# Side-chain substitutions in a minibinder for NuoE

The target is NADH-quinone oxidoreductase subunit NuoE from Synergistales.

Target sequence: MVVDALLAQYERNPRFLLQVLLDVQDRFRYVPTSAMRSIAEYFDIPESRVFAVATFYKALSLTPKGEKIIKVCQGTACHLRGGKQILKTISENLGISAGETTEDGIFTLETVNCLGCCAMAPVMTIGDKVYGKLNVNDVENILEAERKDALFLKAK

Starting binder: NHSHHNSSYGRFSLEEAIELARDVIEMIRRGEDPKGIVRDLWFLIRNIEDYGYAEKSEEIRELVEELIRAIEENPELKDSKAFKEAVRRLRQ

A model of the two together, with the target as the first chain:
Amino acid sequence: MVVDALLAQYERNPRFLLQVLLDVQDRFRYVPTSAMRSIAEYFDIPESRVFAVATFYKALSLTPKGEKIIKVCQGTACHLRGGKQILKTISENLGISAGETTEDGIFTLETVNCLGCCAMAPVMTIGDKVYGKLNVNDVENILEAERKDALFLKAK
Amino acid sequence: NHSHHNSSYGRFSLEEAIELARDVIEMIRRGEDPKGIVRDLWFLIRNIEDYGYAEKSEEIRELVEELIRAIEENPELKDSKAFKEAVRRLRQ
Repeated sequence: MVVDALLAQYERNPRFLLQVLLDVQDRFRYVPTSAMRSIAEYFDIPESRVFAVATFYKALSLTPKGEKIIKVCQGTACHLRGGKQILKTISENLGISAGETTEDGIFTLETVNCLGCCAMAPVMTIGDKVYGKLNVNDVENILEAERKDALFLKAK
Repeated sequence: NHSHHNSSYGRFSLEEAIELARDVIEMIRRGEDPKGIVRDLWFLIRNIEDYGYAEKSEEIRELVEELIRAIEENPELKDSKAFKEAVRRLRQ
């Protein structure tokens, strides 16, 4: 089991459930679904209880980060210039909310505070690329190009 | 960077990749949580590809073939778009 070494560091007492989940998150950067049964068995608790804890805390994620992380600025300048509508358009196009990852594993959608990007508002990044002065009409084409880029790299 | 575990990307060793592959195969065969299987499967695929584990390990190559078989033998999974794409990437 992928988490056996992490579990062995703790007594089989459910009081350590959160700490184990935090250790798993730190190691893998998410909580694998496959680990939840091992954790539940180790502590002699239902898998549903492990899932409930894993979904309650913002520090824990059930979904690995996508190949490309979309960061949409929600700072004041971006908000005033339509950053909220940009975020909504991305969410609708991808079928996910902020904090989630697309089912194909390509995009994770996040929001960030604007840090001195007023001249570029509304702004987002996808991986290392910066897309400024966005309008909602740009979103679909940008996301499709980035998806093709990710897929073509793997097809090679 | 001695703090690389704080990056946004998950990374795991060859031994951890082997164990995750076995765990995912078992989940598929038990008919457990298809959405959880998809998430773990994409994480596994990305790490095998990024670190070249299929070229470095006969055990990973064998597990990849077993994983494809387990998916294709599962009536609930084999026709899913997500699982069809995963099989395509595993065959590469």

Every structure and binding outcome here is a computed prediction, not a measurement.

## D23->E + R46->Y

Q: The starting binder is the first incumbent, the design to beat. Its D23 (helix 1) touches target M1 and hydrogen-bonds to the target's V2 backbone, while R46 (helix 2) forms a salt bridge with target E67. Is D23->E + R46->Y bad news for binding?

A: Yes, predicted binding suffers badly, and no reliable complex emerges. Losing arginine's charge is a plausible cause, though neither substitution is tested alone.

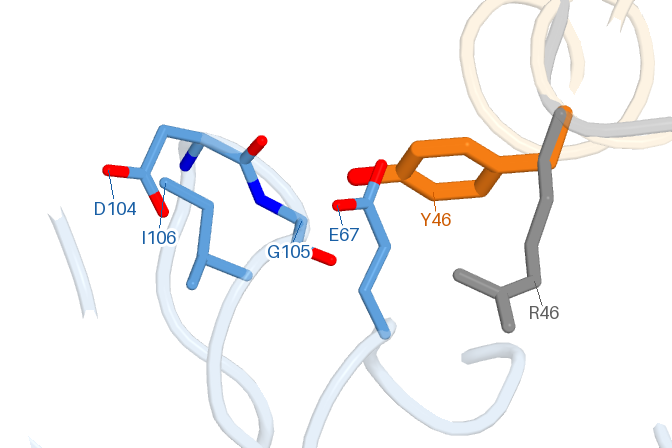
R46->Y overlaid on the incumbent's pose, with the old side chain gray, the new one orange, and target E67, D104, G105 and I106 blue. Each close-up shows one of several predicted models, with close polar atoms joined by dashes; a bond that most other predictions lack is treated as absent in the text.

## D33->I + D50->E

Q: Binder loop residue D33 grazes target T33, and D50 (helix 2) has no regular partner. Should D33->I + D50->E keep, gain or lose binding?

A: It is likely to lose a great deal. The binder's placement becomes uncertain, which such sparse contacts do not explain.

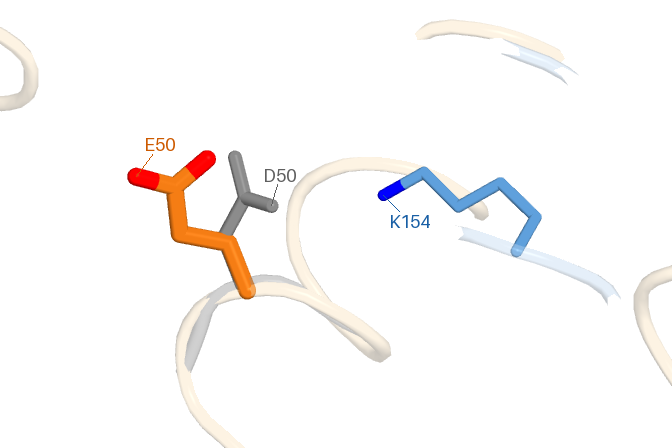
D50->E overlaid on the incumbent's pose, with target K154.

## G36->Q + E49->D

Q: In binder helix 2, G36 brushes target T33 and E49 makes a salt bridge with target K154. Does G36->Q + E49->D strengthen binding?

A: No, modelled binding gets much weaker, with no dependable docking. Aspartate may be too short to reach the lysine, or glutamine may not fit where glycine does.

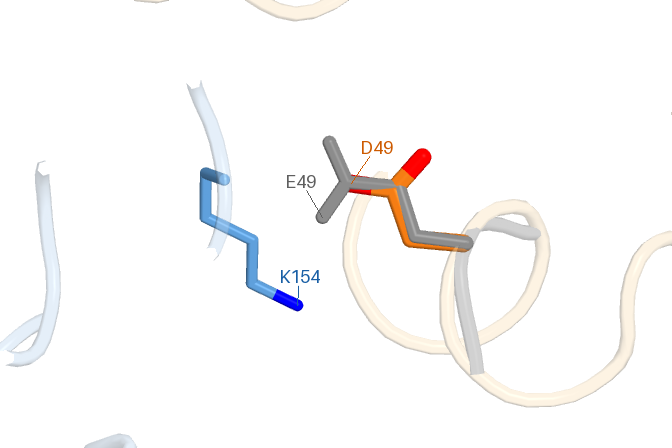
E49->D overlaid on the incumbent's pose, with target K154.

## R11->E + V38->E

Q: Binder R11 (loop) and V38 (helix 2) lightly touch target R27 and E103, respectively. Does R11->E + V38->E push affinity up or down?

A: Sharply down in the prediction, leaving the bound arrangement unresolved. Repulsion between binder E38 and target E103 could contribute.

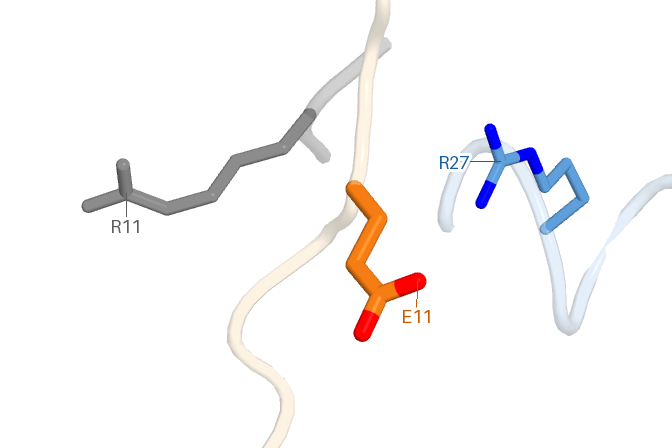
R11->E overlaid on the incumbent's pose, with target R27.

## E16->Q + D40->L

Q: Binder E16 (helix 1) pairs with target R27 and rests against target F28. D40 (helix 2) lies against target P32 and hydrogen-bonds to target Y30, T33 and S34. Does E16->Q + D40->L spell trouble?

A: Yes, computed binding drops steeply, without a credible complex. Both acidic groups disappear, and leucine cannot accept hydrogen bonds from the target's T33 and S34 backbone, which is probably costly.

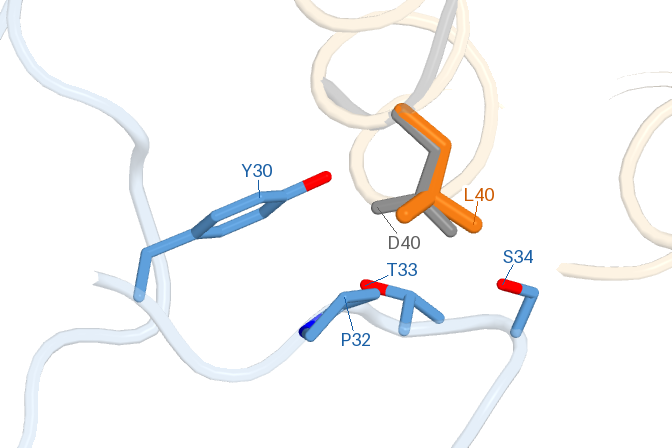
D40->L overlaid on the incumbent's pose, with target Y30, P32, T33 and S34.

## G10->D + F43->L

Q: Binder G10 (loop) skims target F28 and R29, while F43 (helix 2) nestles against target F28, Y30 and P64. Is G10->D + F43->L expected to keep, gain or lose binding?

A: Expect a large loss, with no settled position on the target. Leucine may cover this aromatic and proline surface less well than a ring, although the loop substitution could also matter.

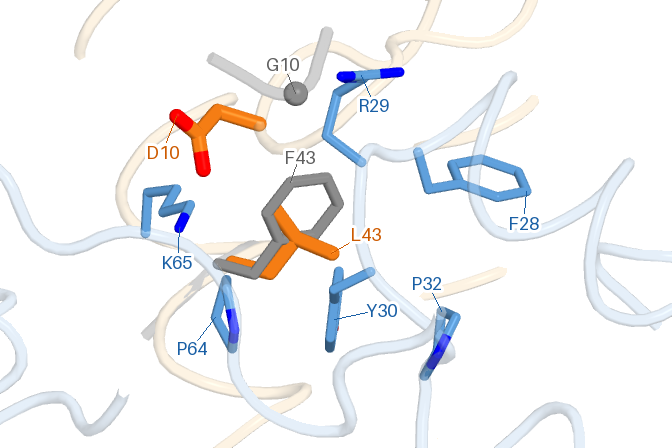
F43->L + G10->D overlaid on the incumbent's pose, with target F28, R29, Y30 and P64.

## G10->D + W42->N

Q: Binder G10 borders target F28 and R29, and W42 (helix 2) leans on target D104. Does G10->D + W42->N tighten binding?

A: No, predicted binding is far weaker and the docking unreliable. Losing tryptophan's broad surface or glycine's flexibility could be responsible.

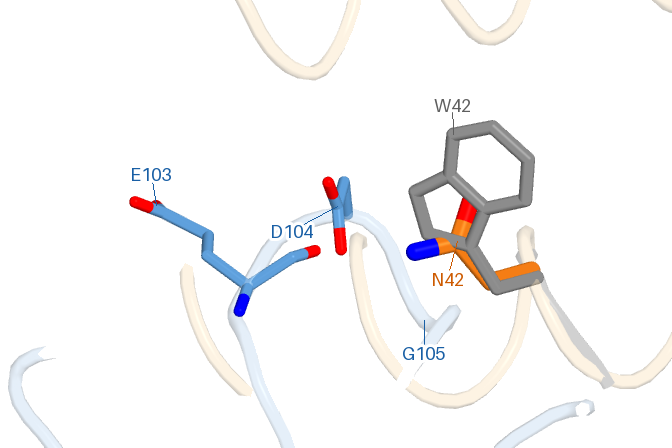
W42->N overlaid on the incumbent's pose, with target E103, D104 and G105.

## G36->I + V38->N

Q: In binder helix 2, G36 only just reaches target T33, as V38 does target E103. Which way does G36->I + V38->N move affinity?

A: Far down, according to the model, which cannot place the binder convincingly. Both candidates that enlarge G36 fare poorly, suggesting limited room, but each carries another substitution.

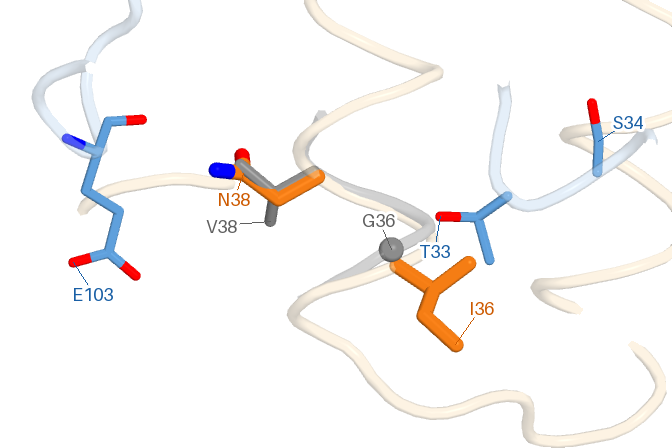
G36->I + V38->N overlaid on the incumbent's pose, with target T33, S34 and E103.

## L20->F + D23->E

Q: In binder helix 1, L20 makes glancing contact with target V2 and S34, while D23 engages target M1 and V2. Is L20->F + D23->E bad news?

A: No, good news: predicted binding rises greatly, and this candidate becomes the incumbent. F20 rests on target P32. E23 keeps the backbone hydrogen bond, packs against target V2 and adds a hydrogen bond to target S34. Meanwhile, binder D40 loses its bond to that serine's side chain, and E16 leaves target F28. The larger side chains probably span the gap better, though their shares cannot be separated.

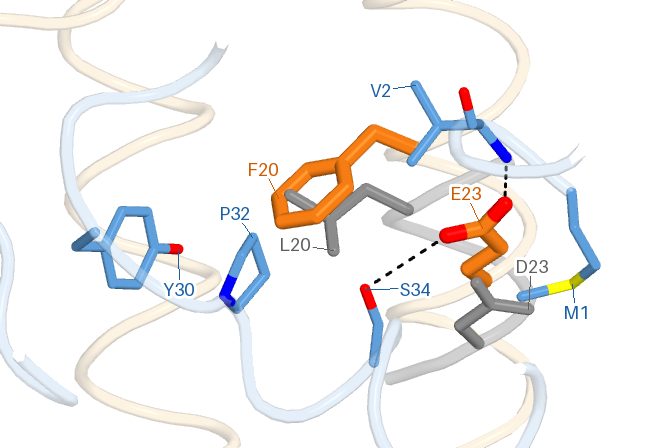
L20->F + D23->E with target M1, V2, Y30, P32 and S34.

## S7->R + F20->L

Q: The backbone of binder loop residue S7 hydrogen-bonds to target R29, and F20 covers target P32. Will S7->R + F20->L keep, gain or lose binding?

A: It is predicted to lose heavily. R7 finds no lasting partner, and L20 again only grazes target V2 and S34, although D40 regains its bond to target S34. This supports a role for the ring without isolating it from the lost loop bond.

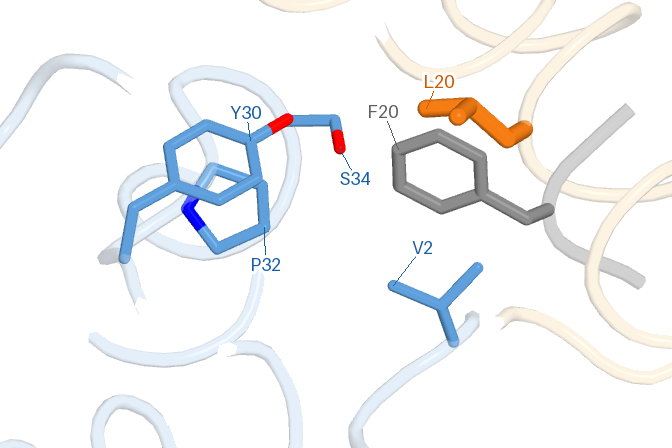
F20->L with target V2, Y30, P32 and S34.

## D40->V + R88->F

Q: Binder D40 hydrogen-bonds to target Y30 and the backbone of target T33 and S34, while R88 (helix 4) brushes target L151. Does D40->V + R88->F strengthen binding?

A: No, computed binding weakens greatly, with no trustworthy complex. Valine, like leucine, cannot replace aspartate's hydrogen bonds, making position 40 the likelier cause.

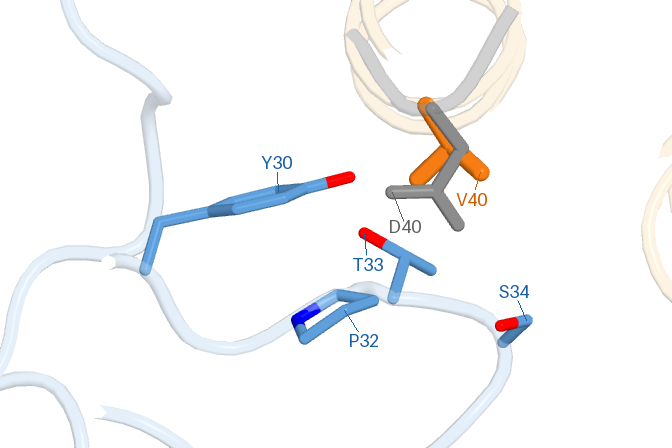
D40->V overlaid on the incumbent's pose, with target Y30, P32, T33 and S34.

## G10->D + E19->T

Q: Binder G10 skims target R27, F28 and R29. E19 (helix 1) touches target M1 and V2, hydrogen-bonds to the former's backbone and sits near the like-charged target D4. Does G10->D + E19->T send affinity up or down?

A: Down, in the prediction. D10 gains a salt bridge with target R27, and R46 bonds to the target's K65 backbone. However, T19 retains packing without the hydrogen bond, and binder R89 loses its salt bridge with target E67. These losses, or reduced loop flexibility, may outweigh the gains.

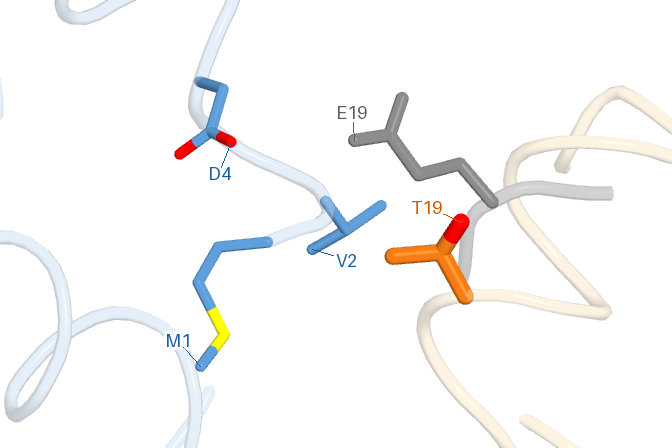
E19->T with target M1, V2 and D4.

## S7->D + E16->L

Q: Binder S7 bonds through its backbone to target R29, while E16 now touches target V2 and still pairs with target R27. Does S7->D + E16->L hurt binding?

A: Yes, modelled binding suffers severely, and the binder's position is uncertain. As with E16->Q, removing the charge facing target R27 is a possible cause, though neither candidate isolates it.

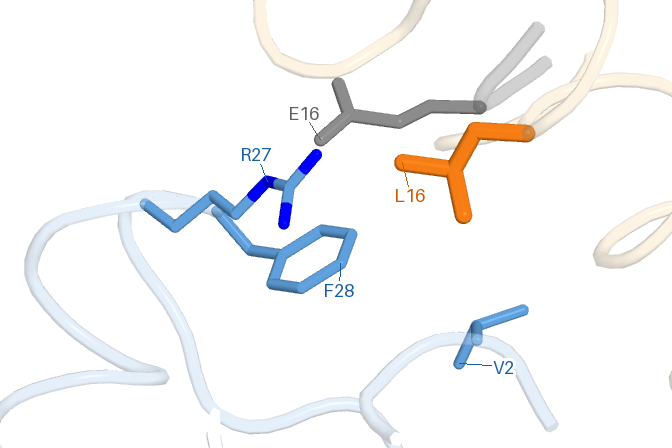
E16->L with target V2, R27 and F28.

## R30->D + W42->H

Q: Binder R30 (helix 1) lies against the like-charged target R37, and W42 has no consistent contact in this incumbent. Should R30->D + W42->H keep, gain or lose binding?

A: It is expected to keep about the same binding, so the incumbent stays. H42 meets target G105, and binder E23 and M27 add packing against target S34 and R37, respectively. D30 forms a salt bridge with target R37, but binder E32 loses its own, perhaps making an even trade.

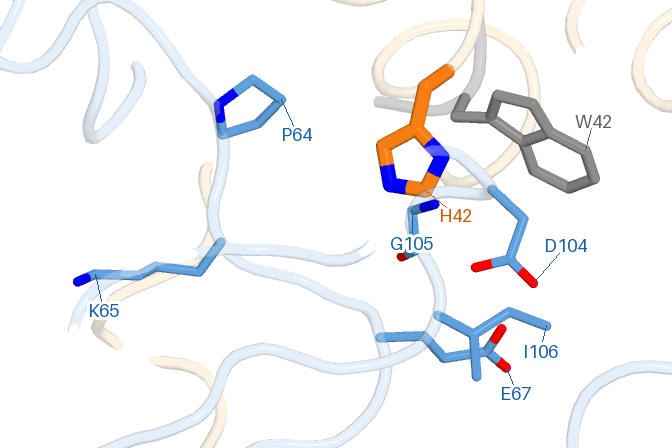
W42->H with target P64, K65, E67, D104, G105 and I106.

## E23->D + R39->Y

Q: Binder E23 engages target M1, V2 and S34. R39 (helix 2) touches target L62 and T63 and hydrogen-bonds to target T33 and the target's L62 backbone. Does E23->D + R39->Y strengthen binding?

A: No, predicted binding stays about level, and neither substitution is kept. D23 loses the bond to target S34, which binder D40 takes back. Y39 lies against target T63, P64 and T101, bonding to the last one's backbone. These replacements may offset the lost contacts.

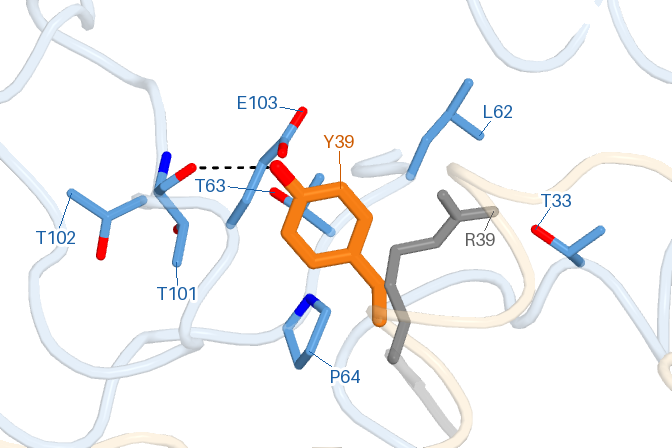
R39->Y with target T33, L62, T63, P64 and T101.

## F12->L + V38->R

Q: Binder loop residue F12 rests on target F28, while V38 now lacks a regular partner. Does F12->L + V38->R push affinity up or down?

A: Up, the model predicts, and both substitutions carry forward. L12 still contacts target F28, binder G10 gains a backbone-to-backbone hydrogen bond with that residue, and R38 reaches target E103. Leucine may let the loop settle closer, and arginine may suit its acidic neighbor better than glutamate or asparagine does. Neither earns the credit alone.

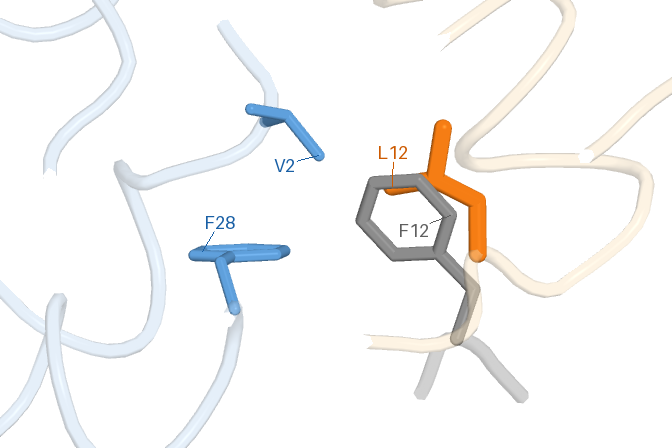
F12->L with target V2 and F28.

## F12->L + L20->F + D23->E + V38->R

The best design overall carries these four substitutions. Its interface is confidently modelled, and its predicted binding is far better than the starting binder's.

Final sequence: NHSHHNSSYGRLSLEEAIEFAREVIEMIRRGEDPKGIRRDLWFLIRNIEDYGYAEKSEEIRELVEELIRAIEENPELKDSKAFKEAVRRLRQ

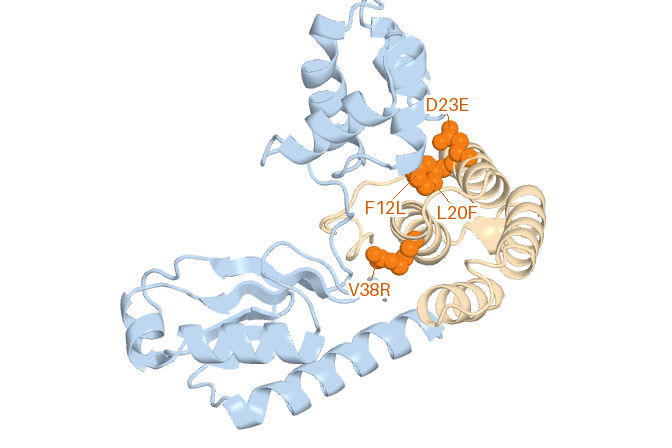
The final complex, with the target pale blue, the binder pale orange and side chains that differ from the start as orange spheres.

## What this target wants

Because substitutions come in pairs, individual preferences remain inferences. The predictions favor a binder with aspartate at 40 to bond with target Y30, T33 and S34, flanked by aromatic rings: F20 against target V2 and P32, and F43 against target F28, Y30 and P64. Acidic side chains at binder positions 19 and 23 suit the target's N-terminal backbone.

Around this center, they favor complementary charges: binder E16, R38, R46 and E49 facing target R27, E103, E67 and K154, respectively. Leucine serves at binder position 12, while 30, 39 and 42 appear to allow some variation.

The predictions argue against hydrophobic replacements for binder D40, removing the charge at 16 or 46, trading the ring at 20 or 43 for leucine, adding bulk at 36, or placing an acid at 10 or 38.